# Mutating a helical minibinder against a lamin tail domain protein

A histidine on one of the target's loops is the landmark of this site, with the binder's first helix lying against it over successive turns. The target is a lamin tail domain-containing protein from a Candidatus Bathyarchaeota archaeon, and the binder is a 64-residue minibinder. All structures here are modelled, and all effects on binding are calculated from them rather than measured.

Target sequence: MTMNSYRINNPTNVTLNLMNPGSVAVALIAYHVKDSSGDQYANGNWSGPSIAPGAAISINIVIDGTAFTFHAGMYYTVEIVTLHRYFTFTIP

Starting binder: NNNSSLSGGEAARLRREQERREIKQAYAYLKRLYQDMLASGKSSGKQRKEIKALIKRLERELAA

Here is the predicted structure of the unmutated complex.
Amino acid sequence: MTMNSYRINNPTNVTLNLMNPGSVAVALIAYHVKDSSGDQYANGNWSGPSIAPGAAISINIVIDGTAFTFHAGMYYTVEIVTLHRYFTFTIP
Amino acid sequence: NNNSSLSGGEAARLRREQERREIKQAYAYLKRLYQDMLASGKSSGKQRKEIKALIKRLERELAA
């Protein structure tokens, strides 16, 4: 799974444009986000979408803003968990 | 129907074996994440409970 683009919508919401280049549908079930200071947020009860083979979707990574917030120019690591594996992306 | 490669039964078995290996990867990741969340002290109890429930779900998938 690859990230084509991202957009910081506000301090607690980032849109990721993801693409499934594989031959099997990918069901997203959780995400985990860290900032450069090591503060983190996890959502393990996420009704994430399923991405069909060869398809692209936009998802929103939402945090509660308690430990950290999203700011342009700052670095974040987003890990997206599927039923079968996990994927790591950086912002930017 | 049979091809030059694999029978339908063999193909299905290989797919199940690959799926099981992949679920083990997600499971290992979530266990590591849970330990990092405990060590950091910066996760909420709700966040940790959600990840633990997901770990238990994957354990059930692996037991089946």
């Amino acid at each position: 799974m690859t990230m084509n683009s991202y957009r910081i919508n506000n301090p607690t919401n980032v849109t990721l444009n993801l693409m499934n280049p594989g031959s099997v549908a990918v069901a997203l079930i959780a995400y985990h986000v860290k900032d450069s200071s090591g503060d983190q947020y996890a959502n393990g009860n996420w009704s994430g979408p399923s991405i069909a083979p060869g398809a692209a979707i936009s998802i929103n990574i939402v945090i509660d803003g308690t430990a950290f917030t999203f700011h342009a120019g700052m670095y974040y690591t987003v890990e997206i968990v599927t039923l079968h594996r996990y994927f790591t992306f950086t912002i930017p | 129907n049979n091809n030059s490669s694999l029978s339908g039964g063999e193909a299905a078995r290989l797919r199940r074996e690959q799926e099981r290996r992949e679920i083990k990867q997600a499971y290992a990741y979530l266990k590591r994440l849970y330990q990092d969340m405990l060590a950091s002290g910066k996760s909420s109890g709700k966040q940790r409970k959600e990840i633990k429930a997901l770990i238990k779900r994957l354990e059930r998938e692996l037991a089946a």

That histidine is target H84, and binder E19, E22, I23 and A26 gather around it. Further along helix 1, Y29, L30, L33 and M37 lie across the target's strands. Binder K42, in the connecting loop, pairs with target D39, while Q47, E50 and I51 on helix 2 meet the target between Y41 and N45. Each candidate is made from the working design, the best so far, and compared with it.

## Candidate 1: E22N

Binder E22, on helix 1, rests against target H84 and forms a salt bridge with R85. With asparagine there, the candidate is a poorer predicted binder and is dropped. No reliable pose emerges, but a shorter, neutral side chain may engage this loop less well.

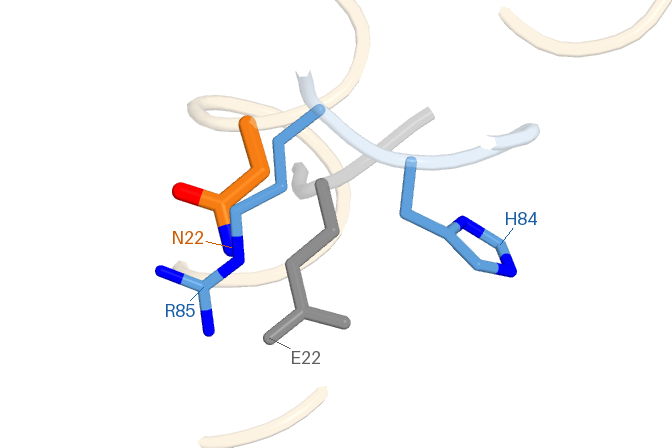
E22N beside target H84 and R85, with the old side chain gray, the new one orange and target residues blue. In every panel, a dashed line is a polar contact in that particular model; the description keeps to bonds found in a majority of the models.

## Candidate 2: Y29K

Y29 on binder helix 1 hydrogen bonds to target E79 and lies against V81 and Y86. Lysine in its place is disfavored by the calculation, so tyrosine stays. The binder's placement becomes uncertain. Lysine could in principle pair with E79, but probably cannot replace the ring's broad surface.

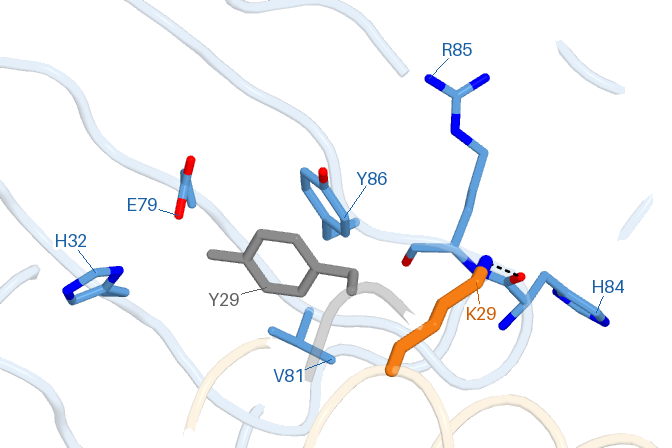
Y29K with target H32, E79, V81 and Y86.

## Candidate 3: R57K

This mutation keeps the positive charge at binder R57, a helix 2 residue that only grazes target L83. The predicted effect is neutral, and the working design is unchanged. Lysine makes no lasting target contact, which suggests that arginine's light touch contributes little.

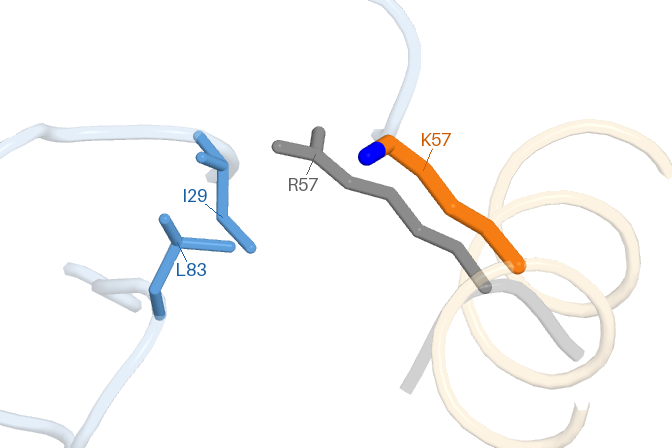
R57K near target I29 and L83.

## Candidate 4: L30F

Binder L30 sits on helix 1 against target V81. Enlarged to phenylalanine, it gives a candidate that is predicted to bind worse and is set aside. There is no dependable pose to inspect, though the rigid ring may be too bulky for the space.

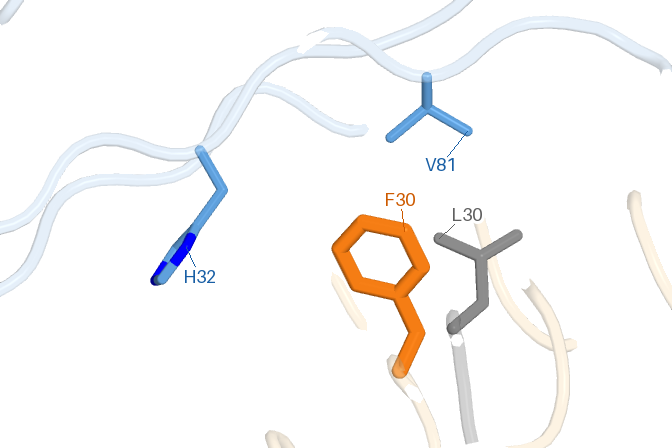
L30F beside target H32 and V81.

## Candidate 5: L58F

The same substitution now goes to helix 2, where binder L58 just brushes target L83. The result is a far better predicted binder and becomes the working design. F58 packs against both V81 and L83, while binder Y29 and L30 lose their contact with V81. The larger ring likely covers a hydrophobic patch that leucine hardly reaches.

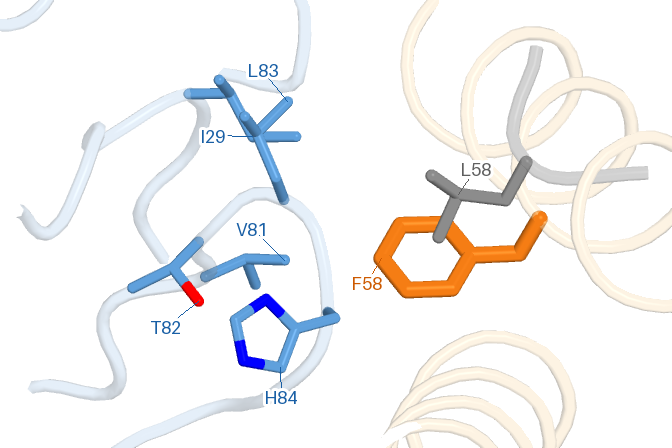
L58F with target I29, V81 and L83.

## Candidate 6: K42H

Histidine replaces binder K42, the loop residue that forms a salt bridge with target D39. The predicted effect is strongly negative, and lysine is retained. H42 still hydrogen bonds to D39, but histidine is mostly uncharged at neutral pH, so the missing charge is the likely cost.

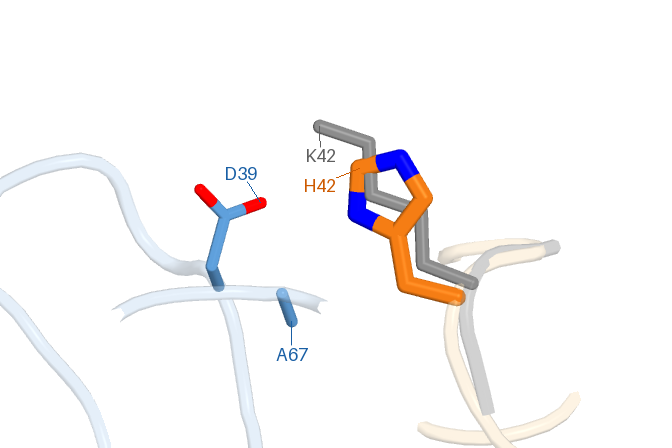
K42H beside target D39 and A67.

## Candidate 7: K42Q and E50H

Both mutations remove a binder charge. K42 pairs with target D39, while E50 on helix 2 hydrogen bonds to the backbone of target G44 and lies against G44 and N45. The calculation strongly disfavors the pair, which is discarded. The binder cannot be placed with confidence. Losing the salt bridge may contribute, but the two effects cannot be separated.

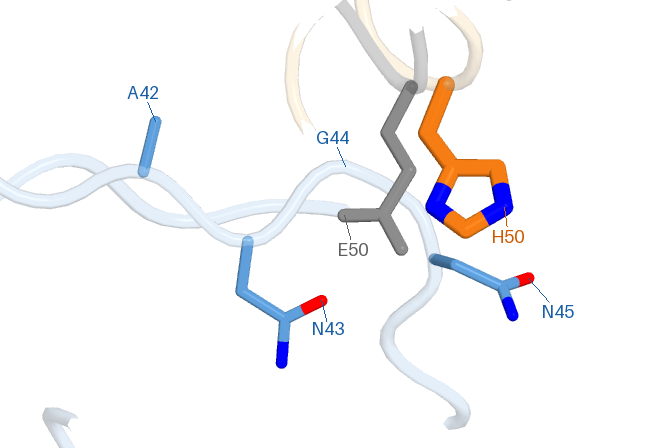
E50H with target A42, N43, G44 and N45.

## Candidate 8: R15E and E50D

Binder R15, on helix 1, has no persistent target contact and here reverses its charge. E50, against target G44 and N45, keeps its charge but shortens by one carbon. This candidate is predicted to bind better, and both mutations join the working design.

D50 stays against G44 and N45 without the backbone hydrogen bond, and E15 has no steady partner on the target. These contacts do not explain the gain, and neither mutation can be credited alone.

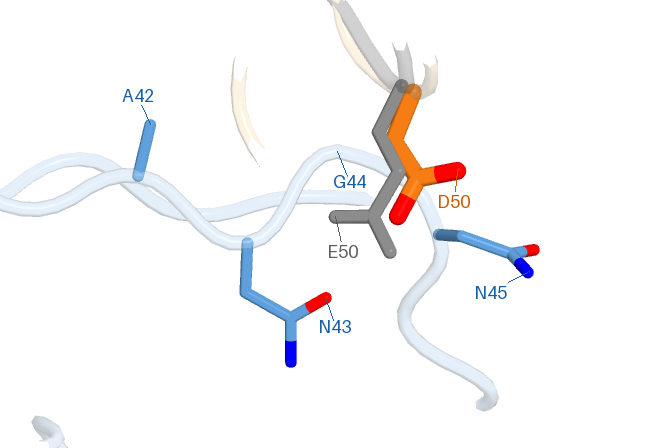
E50D with target A42, N43, G44 and N45.

## Candidate 9: L54K

L54 on binder helix 2 leans on target I29. Changing it to lysine makes a much poorer predicted binder, so leucine stays. No trustworthy pose results, but a charge beside a hydrophobic side chain would plausibly lose hydration with little in return.

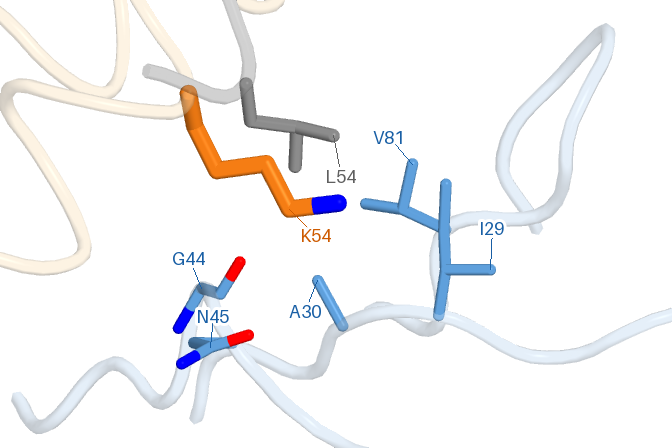
L54K laid onto the earlier design's pose, near target I29, A30, G44 and V81.

## Candidate 10: F58L

Binder F58, which covers target V81 and L83, returns to leucine. The reversal is strongly disfavored by the calculation and is not kept. L58 only skims L83. Binder Y29 and L30 regain target V81, and binder E22 settles against H84, but these contacts apparently cannot make up for the ring.

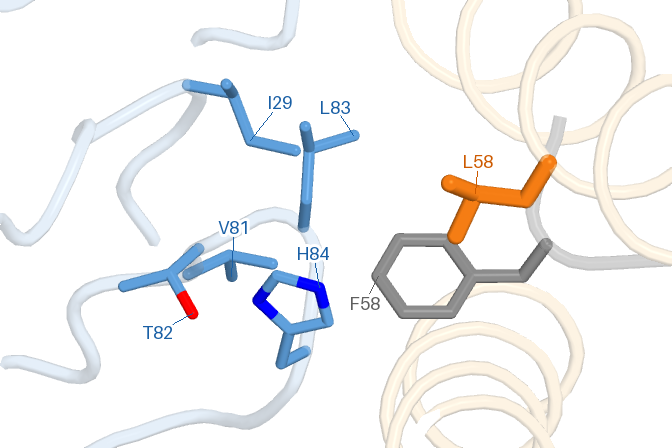
F58L with target I29, V81 and L83.

## Candidate 11: K46E and R57Q

Two positive residues on binder helix 2 change: K46, which has no stable target contact, and R57, which lightly touches target I29 and L83. The candidate is predicted to bind far worse and is dropped. Its pose is uncertain, and the old contacts offer no clear explanation. The shift in charge might affect the helix or its attraction to the target.

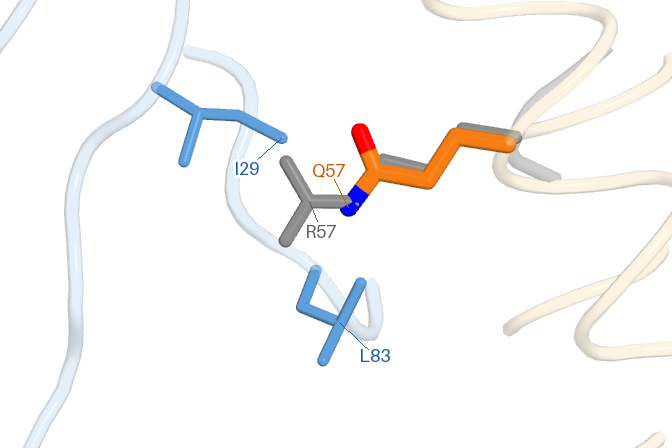
R57Q near target I29 and L83.

## Candidate 12: Y29S

In the working design, binder Y29 hydrogen bonds to target H32 and E79 and packs against E79 and Y86. Serine keeps a hydroxyl on a much shorter side chain. The predicted effect is large and negative, so Y29 remains.

S29 touches Y86 but makes neither hydrogen bond, probably for lack of reach. Binder E22 also loses its salt bridge to target R85, and binder I23 its backbone hydrogen bond to H84. New packing of binder L30 on V81 and K42 on D39 does not appear to compensate.

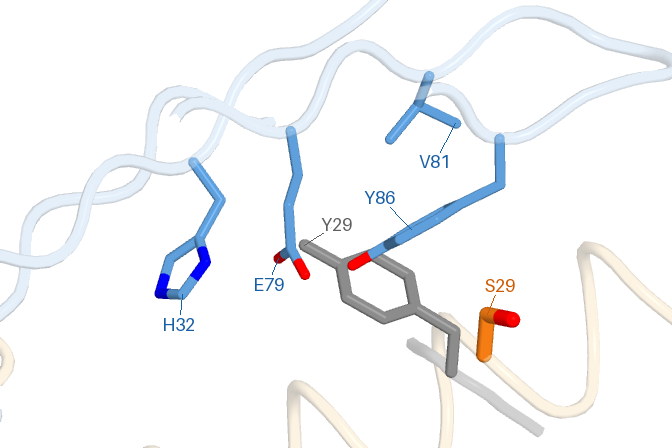
Y29S among target H32, E79, V81 and Y86.

## Candidate 13: F58K

Lysine replaces the binder ring that lies over target V81 and L83. This is a far poorer predicted binder, and F58 is kept. K58 hydrogen bonds to the L83 backbone, and binder E22, Y29 and L54 pick up packing contacts. As with leucine, the likely problem is lost coverage of the hydrophobic patch.

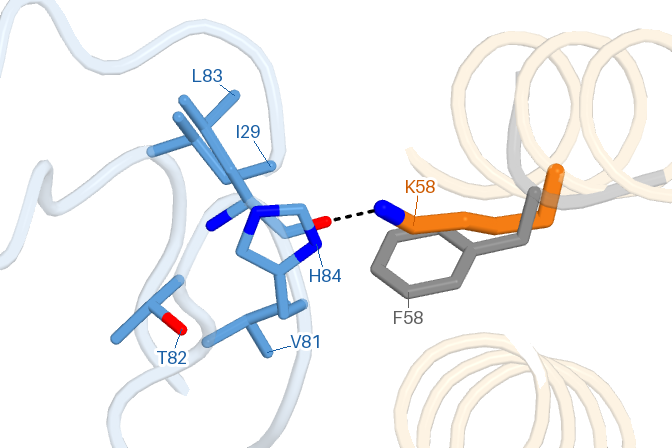
F58K with target V81, T82, L83 and H84.

## Candidate 14: E19Y and K42S

Binder E19, on helix 1, touches and hydrogen bonds to target H84, while K42 pairs with target D39. Mutating them to tyrosine and serine is disfavored by the calculation, and neither is carried forward.

Y19 still touches H84 but loses the hydrogen bond. S42 rests on D39 and hydrogen bonds to the backbone of target Q40, and binder F58 shifts from target V81 to I29. The lost salt bridge is again a suspect, though either mutation could be responsible.

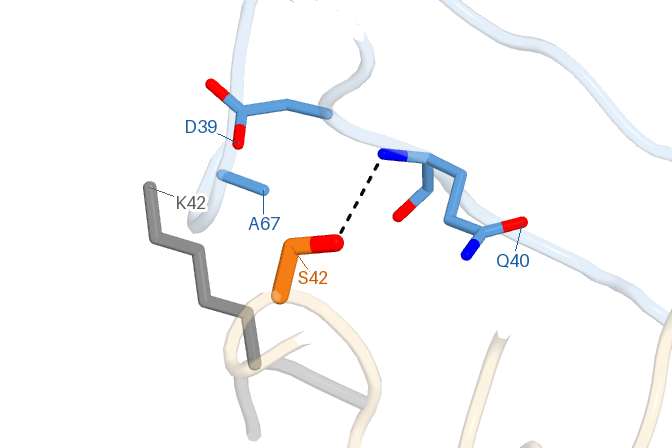
K42S beside target D39, Q40 and A67.

## Candidate 15: Y29L

Binder Y29, with its hydrogen bonds to target H32 and E79, becomes a purely hydrophobic leucine. The candidate is predicted to bind much worse and is set aside. L29 retains only the contact with target Y86. Together with lysine and serine, this suggests that the position needs both a broad ring and a polar tip.

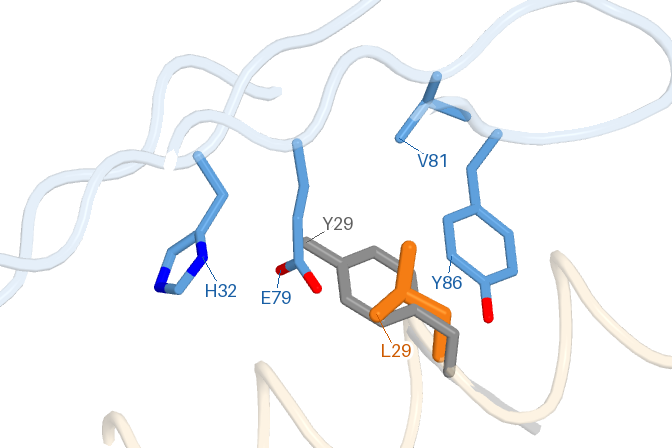
Y29L among target H32, E79, V81 and Y86.

## Candidate 16: A26M

Binder A26, on helix 1, presents only a methyl group to target R85. Extending it to methionine is favored by the calculation, and the mutation enters the working design.

M26 lies against target H84, R85 and Y86, so its flexible chain probably fills space that alanine leaves open. Binder Y29 regains target V81, and binder Q47 gains a hydrogen bond to target D64. The predicted gain comes despite the loss of E19's hydrogen bond to H84 and E22's salt bridge to R85.

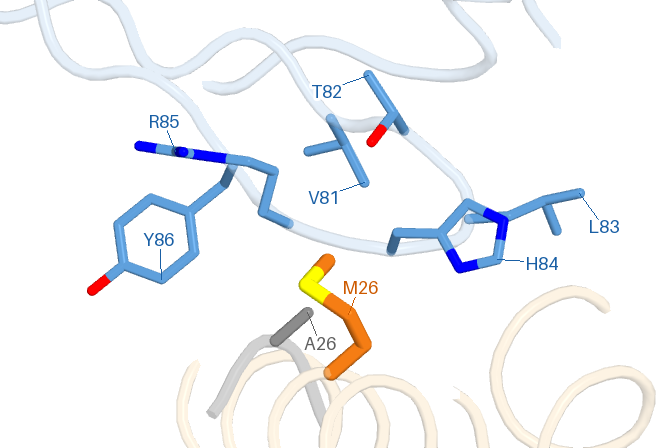
A26M beside target H84, R85 and Y86.

## Candidate 17: L54K

With M26 in place, binder L54 makes only glancing contact with target I29, A30 and G44. Lysine here has a strongly negative predicted effect, as before, and is not kept. Again there is no reliable pose. Even a lightly touching position may be too enclosed for a charge, or the leucine may support the binder's own fold.

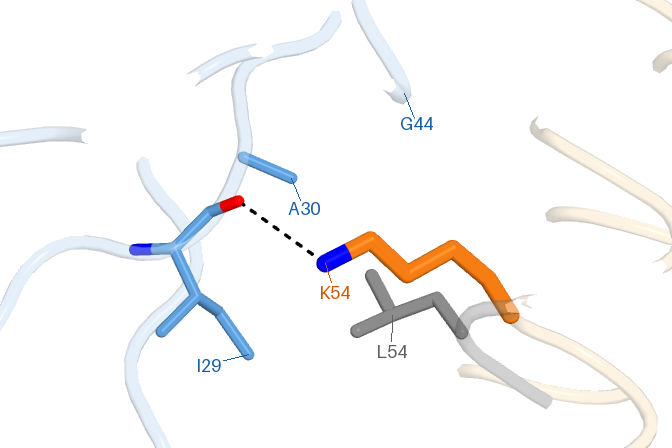
L54K near target I29, A30 and G44.

## The resulting design

Candidate 16 is the best overall, carrying R15E, A26M, E50D and L58F. It is a far better predicted binder than the starting design, and its interface is modelled with confidence.

Final binder: NNNSSLSGGEAARLEREQERREIKQMYAYLKRLYQDMLASGKSSGKQRKDIKALIKRFERELAA

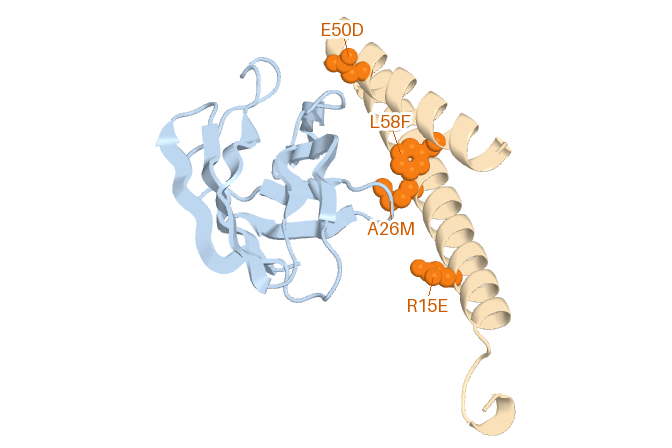
The whole final complex, with the target pale blue, the binder pale orange and side chains that differ from the start as orange spheres.

## What this target wants from a binder

The predictions favor hydrophobic coverage on both sides of target H84: phenylalanine at binder position 58, which ends up against target I29 and L83, and methionine at 26, along target H84 to Y86. They also favor tyrosine at 29 to reach target E79 and Y86, lysine at 42 to pair with target D39, and glutamate over asparagine at 22 beside H84.

Binder E19, L33, D36, M37, Q47, D50 and I51 complete the modelled interface, though none is mutated alone. Aspartate at 50 is favored only in combination with R15E.

The calculations argue against lysine at binder positions 54 or 58, leucine at 58, phenylalanine at 30, removing the ring at 29 or the charge at 42, and combining K46E with R57Q. Sparse target contact does not guarantee that a position is free to change.